Designing a minibinder against a DUF2948 domain-containing protein

A protein surface that mixes nonpolar side chains with amides and charges poses an awkward chemical problem. A binder gains by shielding the greasy parts from water, but any polar group it buries along the way needs a new partner. The target here, a DUF2948 domain-containing protein from Candidatus Paracaedibacteraceae, presents such a mixture across strands, loops and a helical segment.

The target sequence, which may be one domain of the protein, is: MDTHKLKPLKLIAKDLEDLQILAAHLQDAILPFMSMQYDAETKTFRALANRFCWEHVEMEFEGDPLYHRVHSGLEIHNVDKVLHKGFDLTNEAQDYNLLTLHGEIEGAIHLVFSGGSEIRVETDDIHLHLGDVQHPWPTRHKPKHIHEHLEDLKDVS

The starting design, a 67-residue minibinder, is: MKNDKEQEIKNGVAFKPSEKKIEKQIKYVKSLIRESEEAGDKESAEAFKDWLKSFYKVNGLEVDLDQ

The two are predicted to dock like this:
């Protein structure tokens, strides 16, 4: 399989409906501890994610399923405040698995991670960008976003 | 140890990384920039550069994109 021919995902979300679509593409994305940042001057929250390519999940190589991951940049604009809870601040090597991303009427976007960690992004004007960087790489591991034991997540590259 | 109540990130990374981890992350992203440039992938190189500039800024560091 020539992964250089897979089209990069580029999405912009401007409302709650767009956000639901963008969130589906980020399901089970891996966000390293160091990837998440907030620039208060530009009101921009940024993360560099290891995104599972759900749009290519049906692909096969030599008759077997073949999955892909890619570097993907998430930007959330118009952010007035960022709050977090449930993170292990003593383990800076921790990777966090994003389960869902959703908005609410009261002007917040929630990023909910496995293990109960959460980031709340306050904004009254939804504006997100998601864009793949470089090209996807192959993996044999399909994410399990409802899993009682997290050891399978350590097999993801 | 996990925190059990909301805490604000006023500016910077979501967590307070050690100086060693900041240096390691910079080196890593610079390698992604170099890889993209060597492949002629200017769009990806620019995206990583933009990310790295923001990373320097939010950590109170002067931007240095030299390899």
């Amino acid at each position: 399989m020539d992964t250089h021919k897979l089209k990069p995902l580029k999405l912009i979300a401007k409302d709650l409906e767009d956000l639901q679509i963008l969130a589906a593409h980020l399901q089970d994305a891996i966000l390293p501890f160091m990837s998440m940042q907030y620039d208060a001057e530009t009101k921009t929250f940024r993360a560099l994610a290891n995104r599972f390519c759900w749009e290519h999940v049906e692909m096969e190589f030599e008759g077997d399923p073949l999955y892909h991951r890619v570097h993907s940049g998430l930007e959330i604009h118009n952010v007035d405040k960022v709050l977090h809870k449930g993170f292990d601040l003593t383990n800076e090597a921790q990777d966090y698995n994003l389960l869902t991303l959703h908005g609410e009427i009261e002007g917040a976007i929630h990023l909910v991670f496995s293990g109960g960690s959460e980031i709340r992004v306050e904004t009254d004007d939804i504006h997100l960008h998601l864009g793949d960087v470089q090209h996807p790489w192959p993996t044999r591991h399909k994410p399990k976003h409802i899993h009682e034991h997290l050891e399978d997540l350590k097999d993801v590259s | 140890m996990k925190n059990d109540k909301e805490q604000e990130i006023k500016n910077g990374v979501a967590f307070k990384p050690s100086e060693k981890k900041i240096e390691k992350q910079i080196k890593y992203v610079k390698s992604l920039i170099r890889e993209s440039e060597e492949a002629g992938d200017k769009e990806s190189a620019e995206a990583f550069k933009d990310w790295l500039k923001s990373f320097y800024k939010v950590n109170g560091l002067e931007v240095d994109l030299d390899q």

The binder meets the target through an extended N-terminal segment, which includes a short strand, and through two helices. All structures and outcomes below are computed, and none of the estimated effects on binding has been checked by experiment. Each variant is made from the best design so far, called the template, and is compared with it.

The first variant, Y28R, ranks about level with the template. Tyr28, in the binder's first helix, only grazes the target's His71, and arginine makes similarly faint contact with His71 and Leu48. A position so lightly engaged appears to accept either a ring or a charged chain. The template keeps its tyrosine.

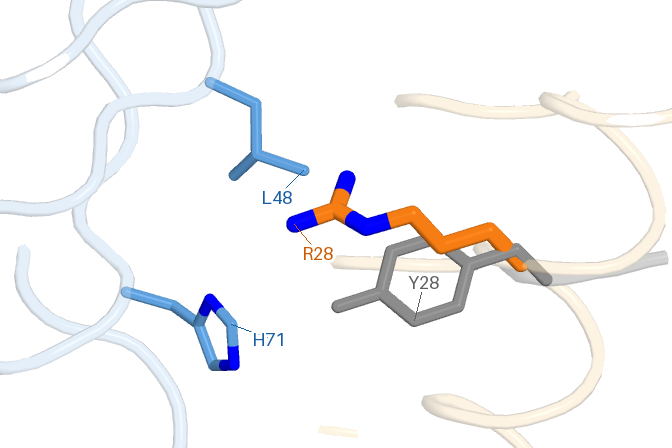
Y28R is shown near Leu48 and His71, with the old side chain gray, the new one orange and the target's residues blue. The close-ups each come from a single predicted structure, whose polar contacts are dashed; some don't hold up in repeat predictions, and the text doesn't count them.

E35H, further along the same helix, underperforms in silico. The binder's Glu35 just brushes the target's Gln134, and with histidine the complex cannot be modeled reliably. So slight a contact does not explain the loss. The mutation is dropped.

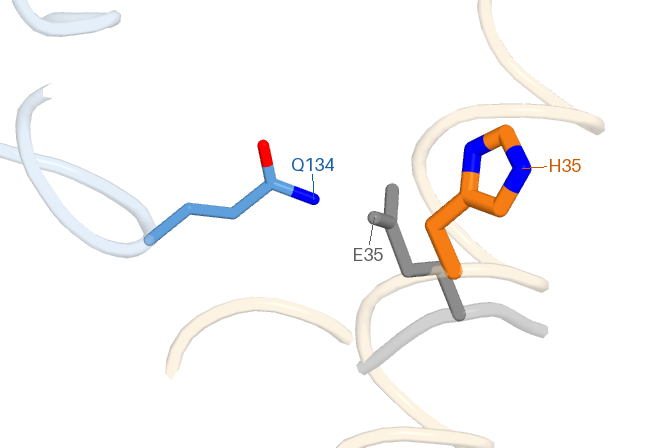
E35H is shown beside the target's Gln134.

K10Y and S44R together rank far lower. The binder's Lys10, in its strand, makes only glancing contact with the target's Tyr38 and Ala40. Its Ser44, in the second helix, sits against the target's Gln134 and hydrogen-bonds to that residue's backbone. The variant has no dependable placement on the target. Arginine may be too large for the serine's space, although the paired mutations cannot be judged separately, and neither is kept.

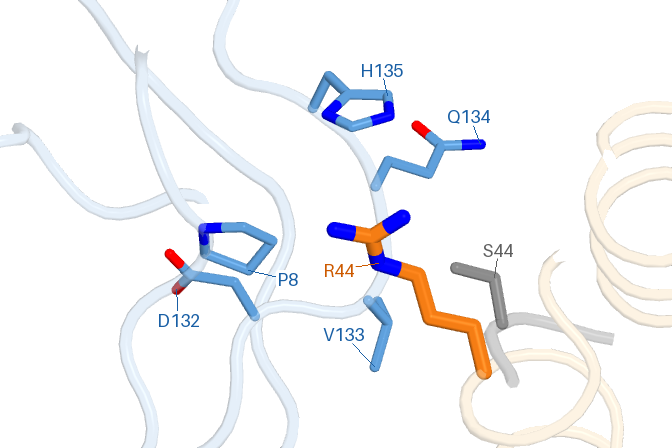
S44R is shown with the target's Pro8 and the stretch from Asp132 to His135.

N3S leaves the ranking essentially unchanged. In the binder's N-terminal loop, Asn3 rests on the target's Lys85, pairs backbone to backbone with Gly86 and makes further hydrogen bonds to the backbone of Gly86 and Phe87. Serine retains only the backbone pairing, which suggests that the asparagine side chain contributes little. The template stays as it is.

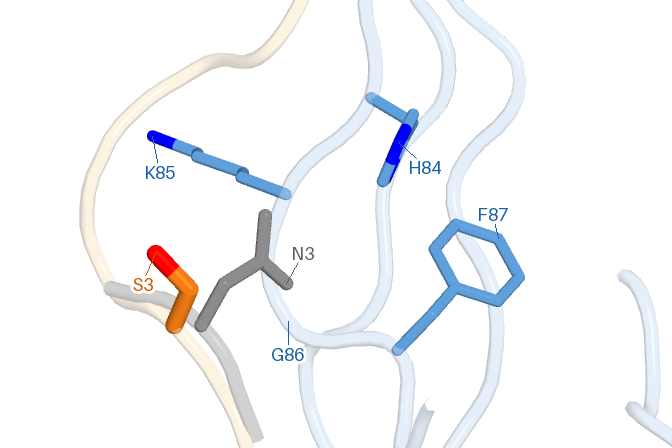
N3S is shown along the target's His84, Lys85, Gly86 and Phe87.

A variant combining S18I and E43M ranks lower. The binder's Ser18, in the loop before the first helix, hydrogen-bonds to the target's Glu92 through both backbone and side chain, while Glu43 in the binder's second helix forms a salt bridge with the target's Lys10. Nonpolar replacements can supply neither the hydroxyl nor the charge, so either loss could matter. No reliable model of the complex emerges, and the pair is discarded.

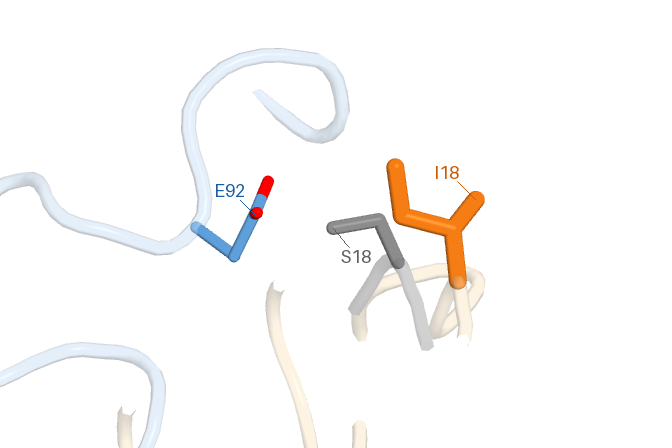
S18I is shown next to the target's Glu92.

V58D underperforms by a wide margin in silico. Val58, in the binder's second helix, lies against the target's Gln37 and Asp39. The variant's position on the target is uncertain, but a plausible reading is that aspartate gives up nonpolar contact while bringing a negative charge close to that of Asp39. Valine stays.

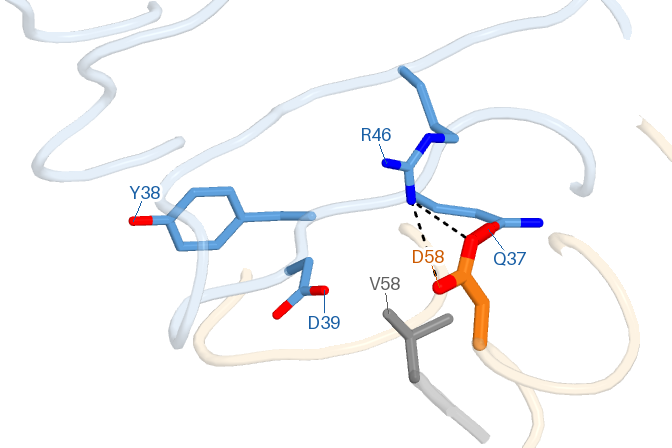
V58D is shown among the target's Gln37, Tyr38, Asp39 and Arg46.

With K2E and N3E together, the ranking is about the same. The binder's Lys2 touches the target's Gly86 and Asp88 and hydrogen-bonds to the backbone of Gly115, while its Asn3 holds the target's Lys85 to Phe87. Neither glutamate keeps a persistent contact. Shedding all this without an evident cost suggests that the tip of the binder is dispensable, however well connected it looks. The template is unchanged.

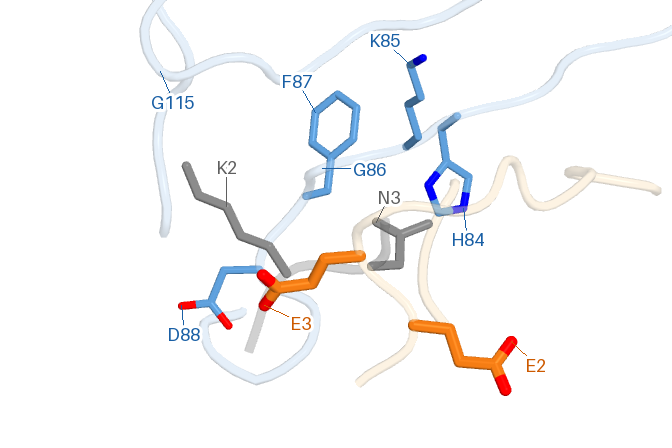
K2E and N3E are shown with the target's His84 to Asp88 and Gly115.

K2H also ranks on a par with the template and is not adopted. Histidine exchanges the lysine's contacts for a hydrogen bond to the backbone of the target's Gly86, in keeping with a tolerant chain end.

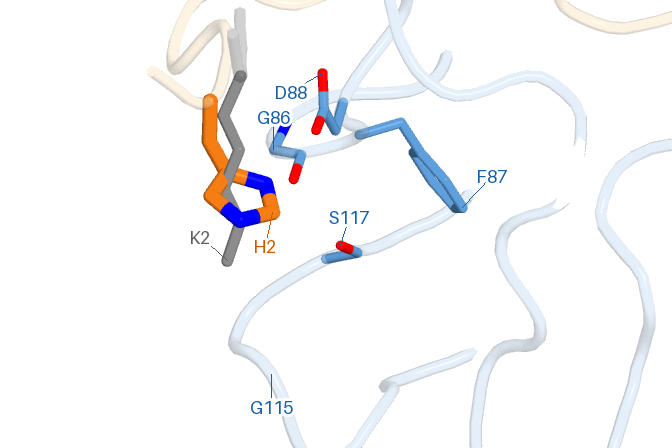
K2H is shown near the target's Gly86, Asp88 and Gly115.

The pair L32I and S44I ranks lower. Both binder positions address the target's Gln134: Leu32 in the first helix hydrogen-bonds to it through its own backbone, and Ser44 through its hydroxyl. Isoleucine has no hydroxyl and branches close to the backbone, so it may crowd this junction. With no trustworthy model of the complex and two mutations at once, the cause remains open. Both are dropped.

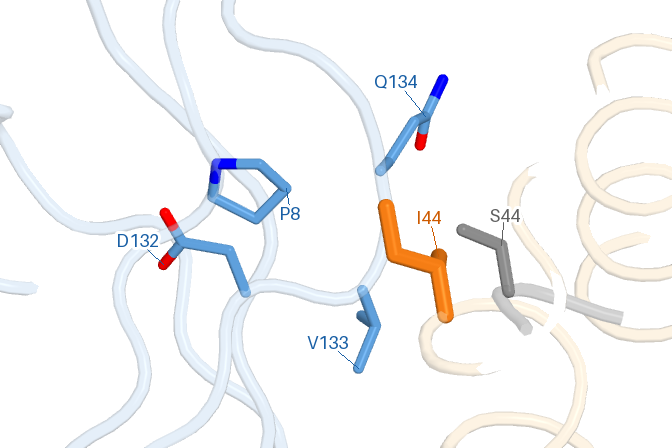
S44I is shown with the target's Pro8, Asp132, Val133 and Gln134.

Q7Y outperforms the template in silico. Just before the binder's strand, Gln7 lies against the target's His84 and shares a backbone hydrogen bond with it, and tyrosine preserves both interactions. Elsewhere, the binder's Lys2 lets go of the target's Gly86 and Gly115. An aromatic ring may give the histidine a broader, more rigid partner, though the contacts themselves do not explain the gain. Q7Y enters the template.

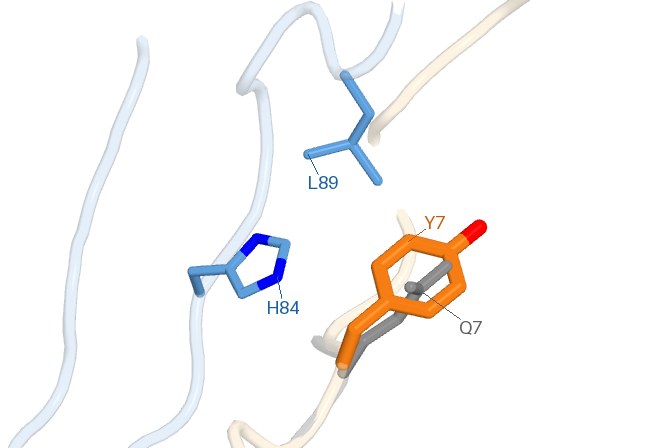
Q7Y is shown beside the target's His84 and Leu89.

K21L with E43T ranks far lower. In the binder's first helix, leucine keeps Lys21's contacts with the target's Met34 and Glu92 and adds Ala93, but it removes a positive charge beside that glutamate. Threonine at binder position 43 loses the salt bridge to the target's Lys10 and finds no lasting substitute. This variant and the earlier one lacking Glu43 both fall, which hints that the bridge matters, but neither isolates it. The pair is set aside.

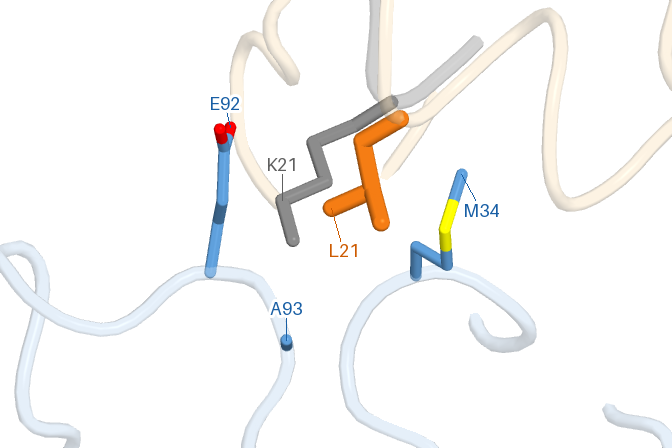
K21L is shown with the target's Met34, Glu92 and Ala93.

V58A underperforms in silico. Alanine still reaches the target's Gln37 but no longer Asp39. The binder's Tyr28 gains contact with the target's His71, while its Lys21 leaves the target's Met34 and its Ser54 loses a hydrogen bond to the target's Arg46. Taken with V58D, this suggests that the position needs valine's nonpolar bulk, which the template retains.

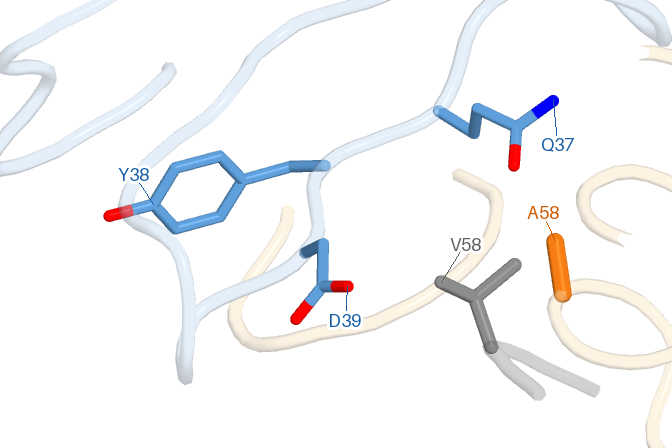
V58A is shown against the target's Gln37, Tyr38 and Asp39.

A39E ranks higher. Ala39, in the binder's first helix, has no consistent contact with the target, whereas the longer glutamate hydrogen-bonds to the target's His135. The binder's Gln25 also gains a hydrogen bond to the backbone of the target's Met34. The likely benefit is that an idle position now reaches a polar partner without sacrificing a contact. A39E joins Q7Y in the template.

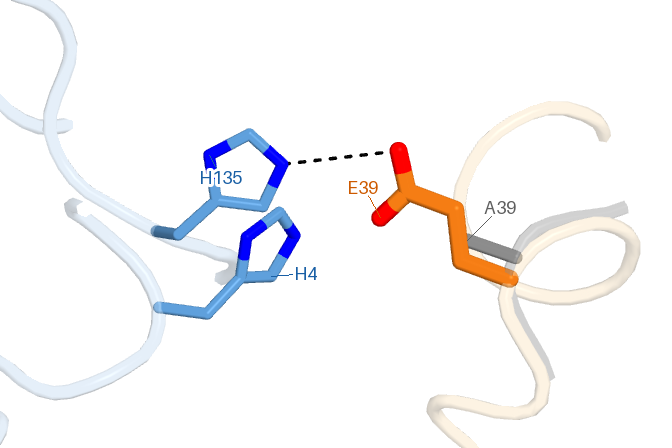
A39E is shown with the target's His4 and His135.

K57S ranks far below this template. Lys57, in the binder's second helix, forms salt bridges with the target's Asp39 and Glu41, and the short, neutral serine engages neither. The binder also loses Gln25's new hydrogen bond and Leu32's contact with the target's His71. Because the mutation comes alone, it is good evidence that this acidic patch prefers a long, positive side chain. Lysine stays.

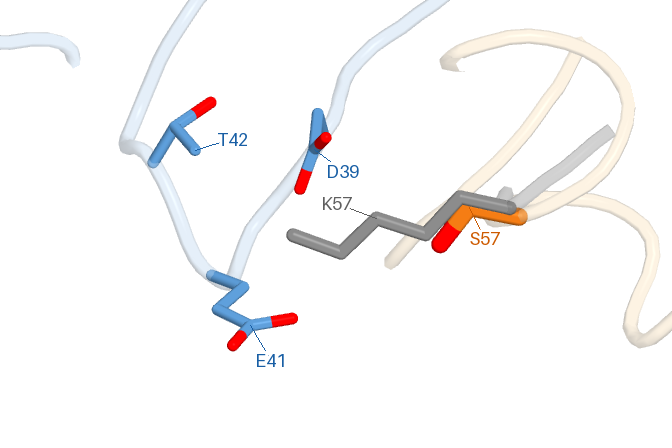
K57S is shown near the target's Asp39, Glu41 and Thr42.

E8S, in the binder's strand, ranks lower. Glu8 lies along the target's Lys81, while serine only skims Lys81 and Val82. The binder's Glu6 loses contact with the target's Lys85, and its Gln25 loses the hydrogen bond to the target's Met34. Glutamate's length and opposite charge probably both suit Lys81, even though no salt bridge is modeled there, and it is retained.

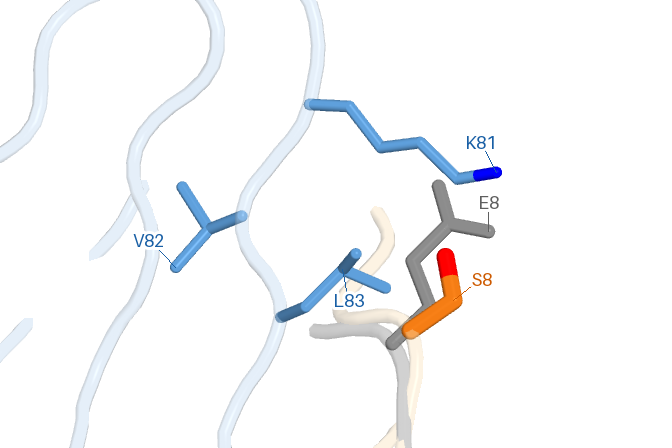
E8S is shown alongside the target's Lys81, Val82 and Leu83.

D4K and A47F together outperform the template in silico. Binder position 4, in the N-terminal loop, has no stable target contact in either form. In the second helix, Ala47 touches the target's Val133, and phenylalanine extends this to Gly73, where the absence of a side chain plausibly leaves room for a ring. The N-terminal segment also rearranges. The binder's Tyr7 trades its backbone bond to the target's His84 for packing against Leu83 and Lys85 and a hydrogen bond to Glu118, and the binder's Glu6 leaves the target's Leu83 and Arg120. Phe47 offers the more direct explanation, but the credit cannot be divided. Both mutations are carried forward.

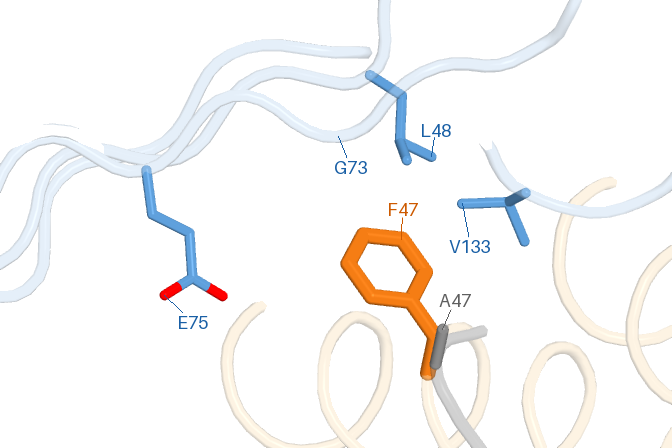
A47F is shown among the target's Leu48, Gly73, Glu75 and Val133.

A14F combined with S44T ranks far lower. The binder's Ala14, in the loop after the strand, scarcely reaches the target's Leu89, whereas phenylalanine settles among Phe33, Met36, Phe45, Val82, His84 and Ile119. The binder's Thr44 touches the target's Val133 and Gln134 but lacks serine's hydrogen bond. The whole binder shifts, and its Tyr7 gives up its new contacts for the earlier backbone pairing. An impressive hydrophobic cluster evidently does not guarantee a better design. Neither mutation is kept.

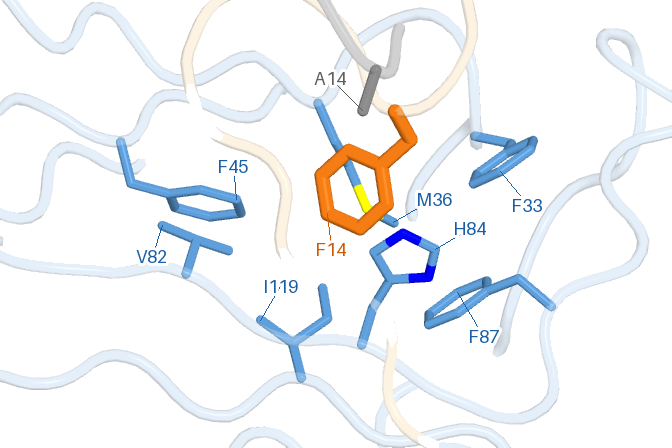
A14F is shown near the target's Phe33, Met36, Phe45, Val82, His84 and Ile119, with the old binder laid onto the new pose.

W51R underperforms heavily in silico. From the middle of the binder's second helix, Trp51 spreads across the target's Ser35, Gln37, Arg46 and Leu48, and its backbone hydrogen-bonds to Gln37. Arginine finds a salt bridge with the target's Glu75 and hydrogen bonds to the backbone of Ala47 and Leu74, but it abandons most of that packing and puts a positive charge beside Arg46. The binder's Tyr7 again reverts to its earlier contacts. The new polar bonds apparently cannot pay for the lost ring and the repulsion, and tryptophan stays.

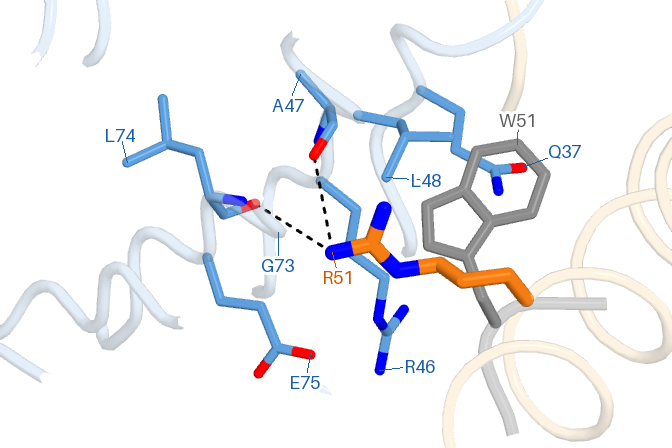
W51R is shown with the target's Gln37, Arg46, Ala47, Leu48, Leu74 and Glu75.

S44T on its own ranks far lower and is rejected. The template's Ser44 fits against the target's Gln134 and bonds to its backbone, while the threonine variant yields no convincing complex. Threonine keeps a hydroxyl and adds only a methyl group, so the inference is that this spot is very tight, which also fits the arginine and isoleucine variants. S44T could therefore account for the fall of the A14F pair, leaving the effect of Phe14 itself unknown.

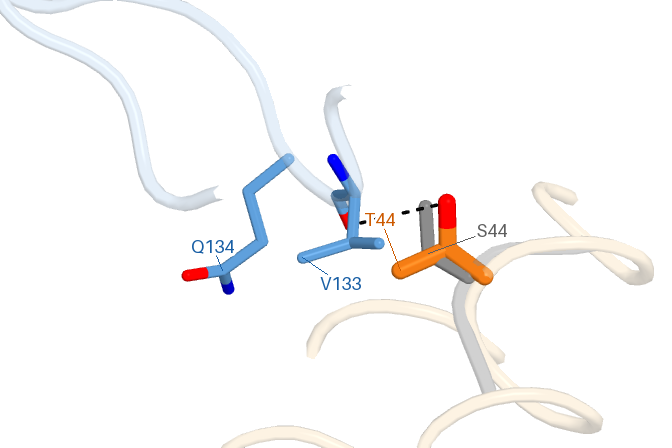
S44T is shown beside the target's Val133 and Gln134.

The best design overall carries D4K, Q7Y, A39E and A47F. It ranks far higher than the starting design, and its interface is predicted with confidence.

Its sequence is: MKNKKEYEIKNGVAFKPSEKKIEKQIKYVKSLIRESEEEGDKESAEFFKDWLKSFYKVNGLEVDLDQ

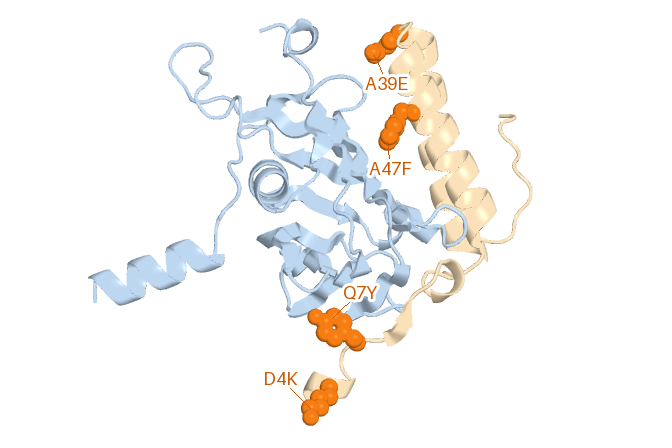
The final complex is shown with the target pale blue, the binder pale orange and the side chains that differ from the start as orange spheres.

The predictions favor a binder whose second helix carries the interface. That helix wants a small serine at 44 against the backbone of the target's Gln134, a broad tryptophan at 51 over the target's Arg46 and Leu48, a positive lysine at 57 for the target's Asp39 and Glu41, and a nonpolar valine at 58. Single mutations support each of these choices. Phenylalanine at 47 and glutamate at 43 look favorable too, though only from paired mutations. The binder's Phe48, Ser54 and Phe55 make modeled contacts but are untested.

Around this helix, the predictions favor tyrosine at binder position 7 beside the target's His84, and glutamate at 39, at 8 and, for unclear reasons, at 35. The partners here are less settled: in the final model the binder's Glu8 pairs with the backbone of the target's His84, and its Glu39 is no longer among the steady contacts. Binder positions 2, 3 and 28 tolerate the replacements tried. For predicted binding, the changes to avoid are enlarging position 44, shrinking or acidifying 58, removing the positive charge at 57 and exchanging the ring at 51 for a charge that matches its target neighbor.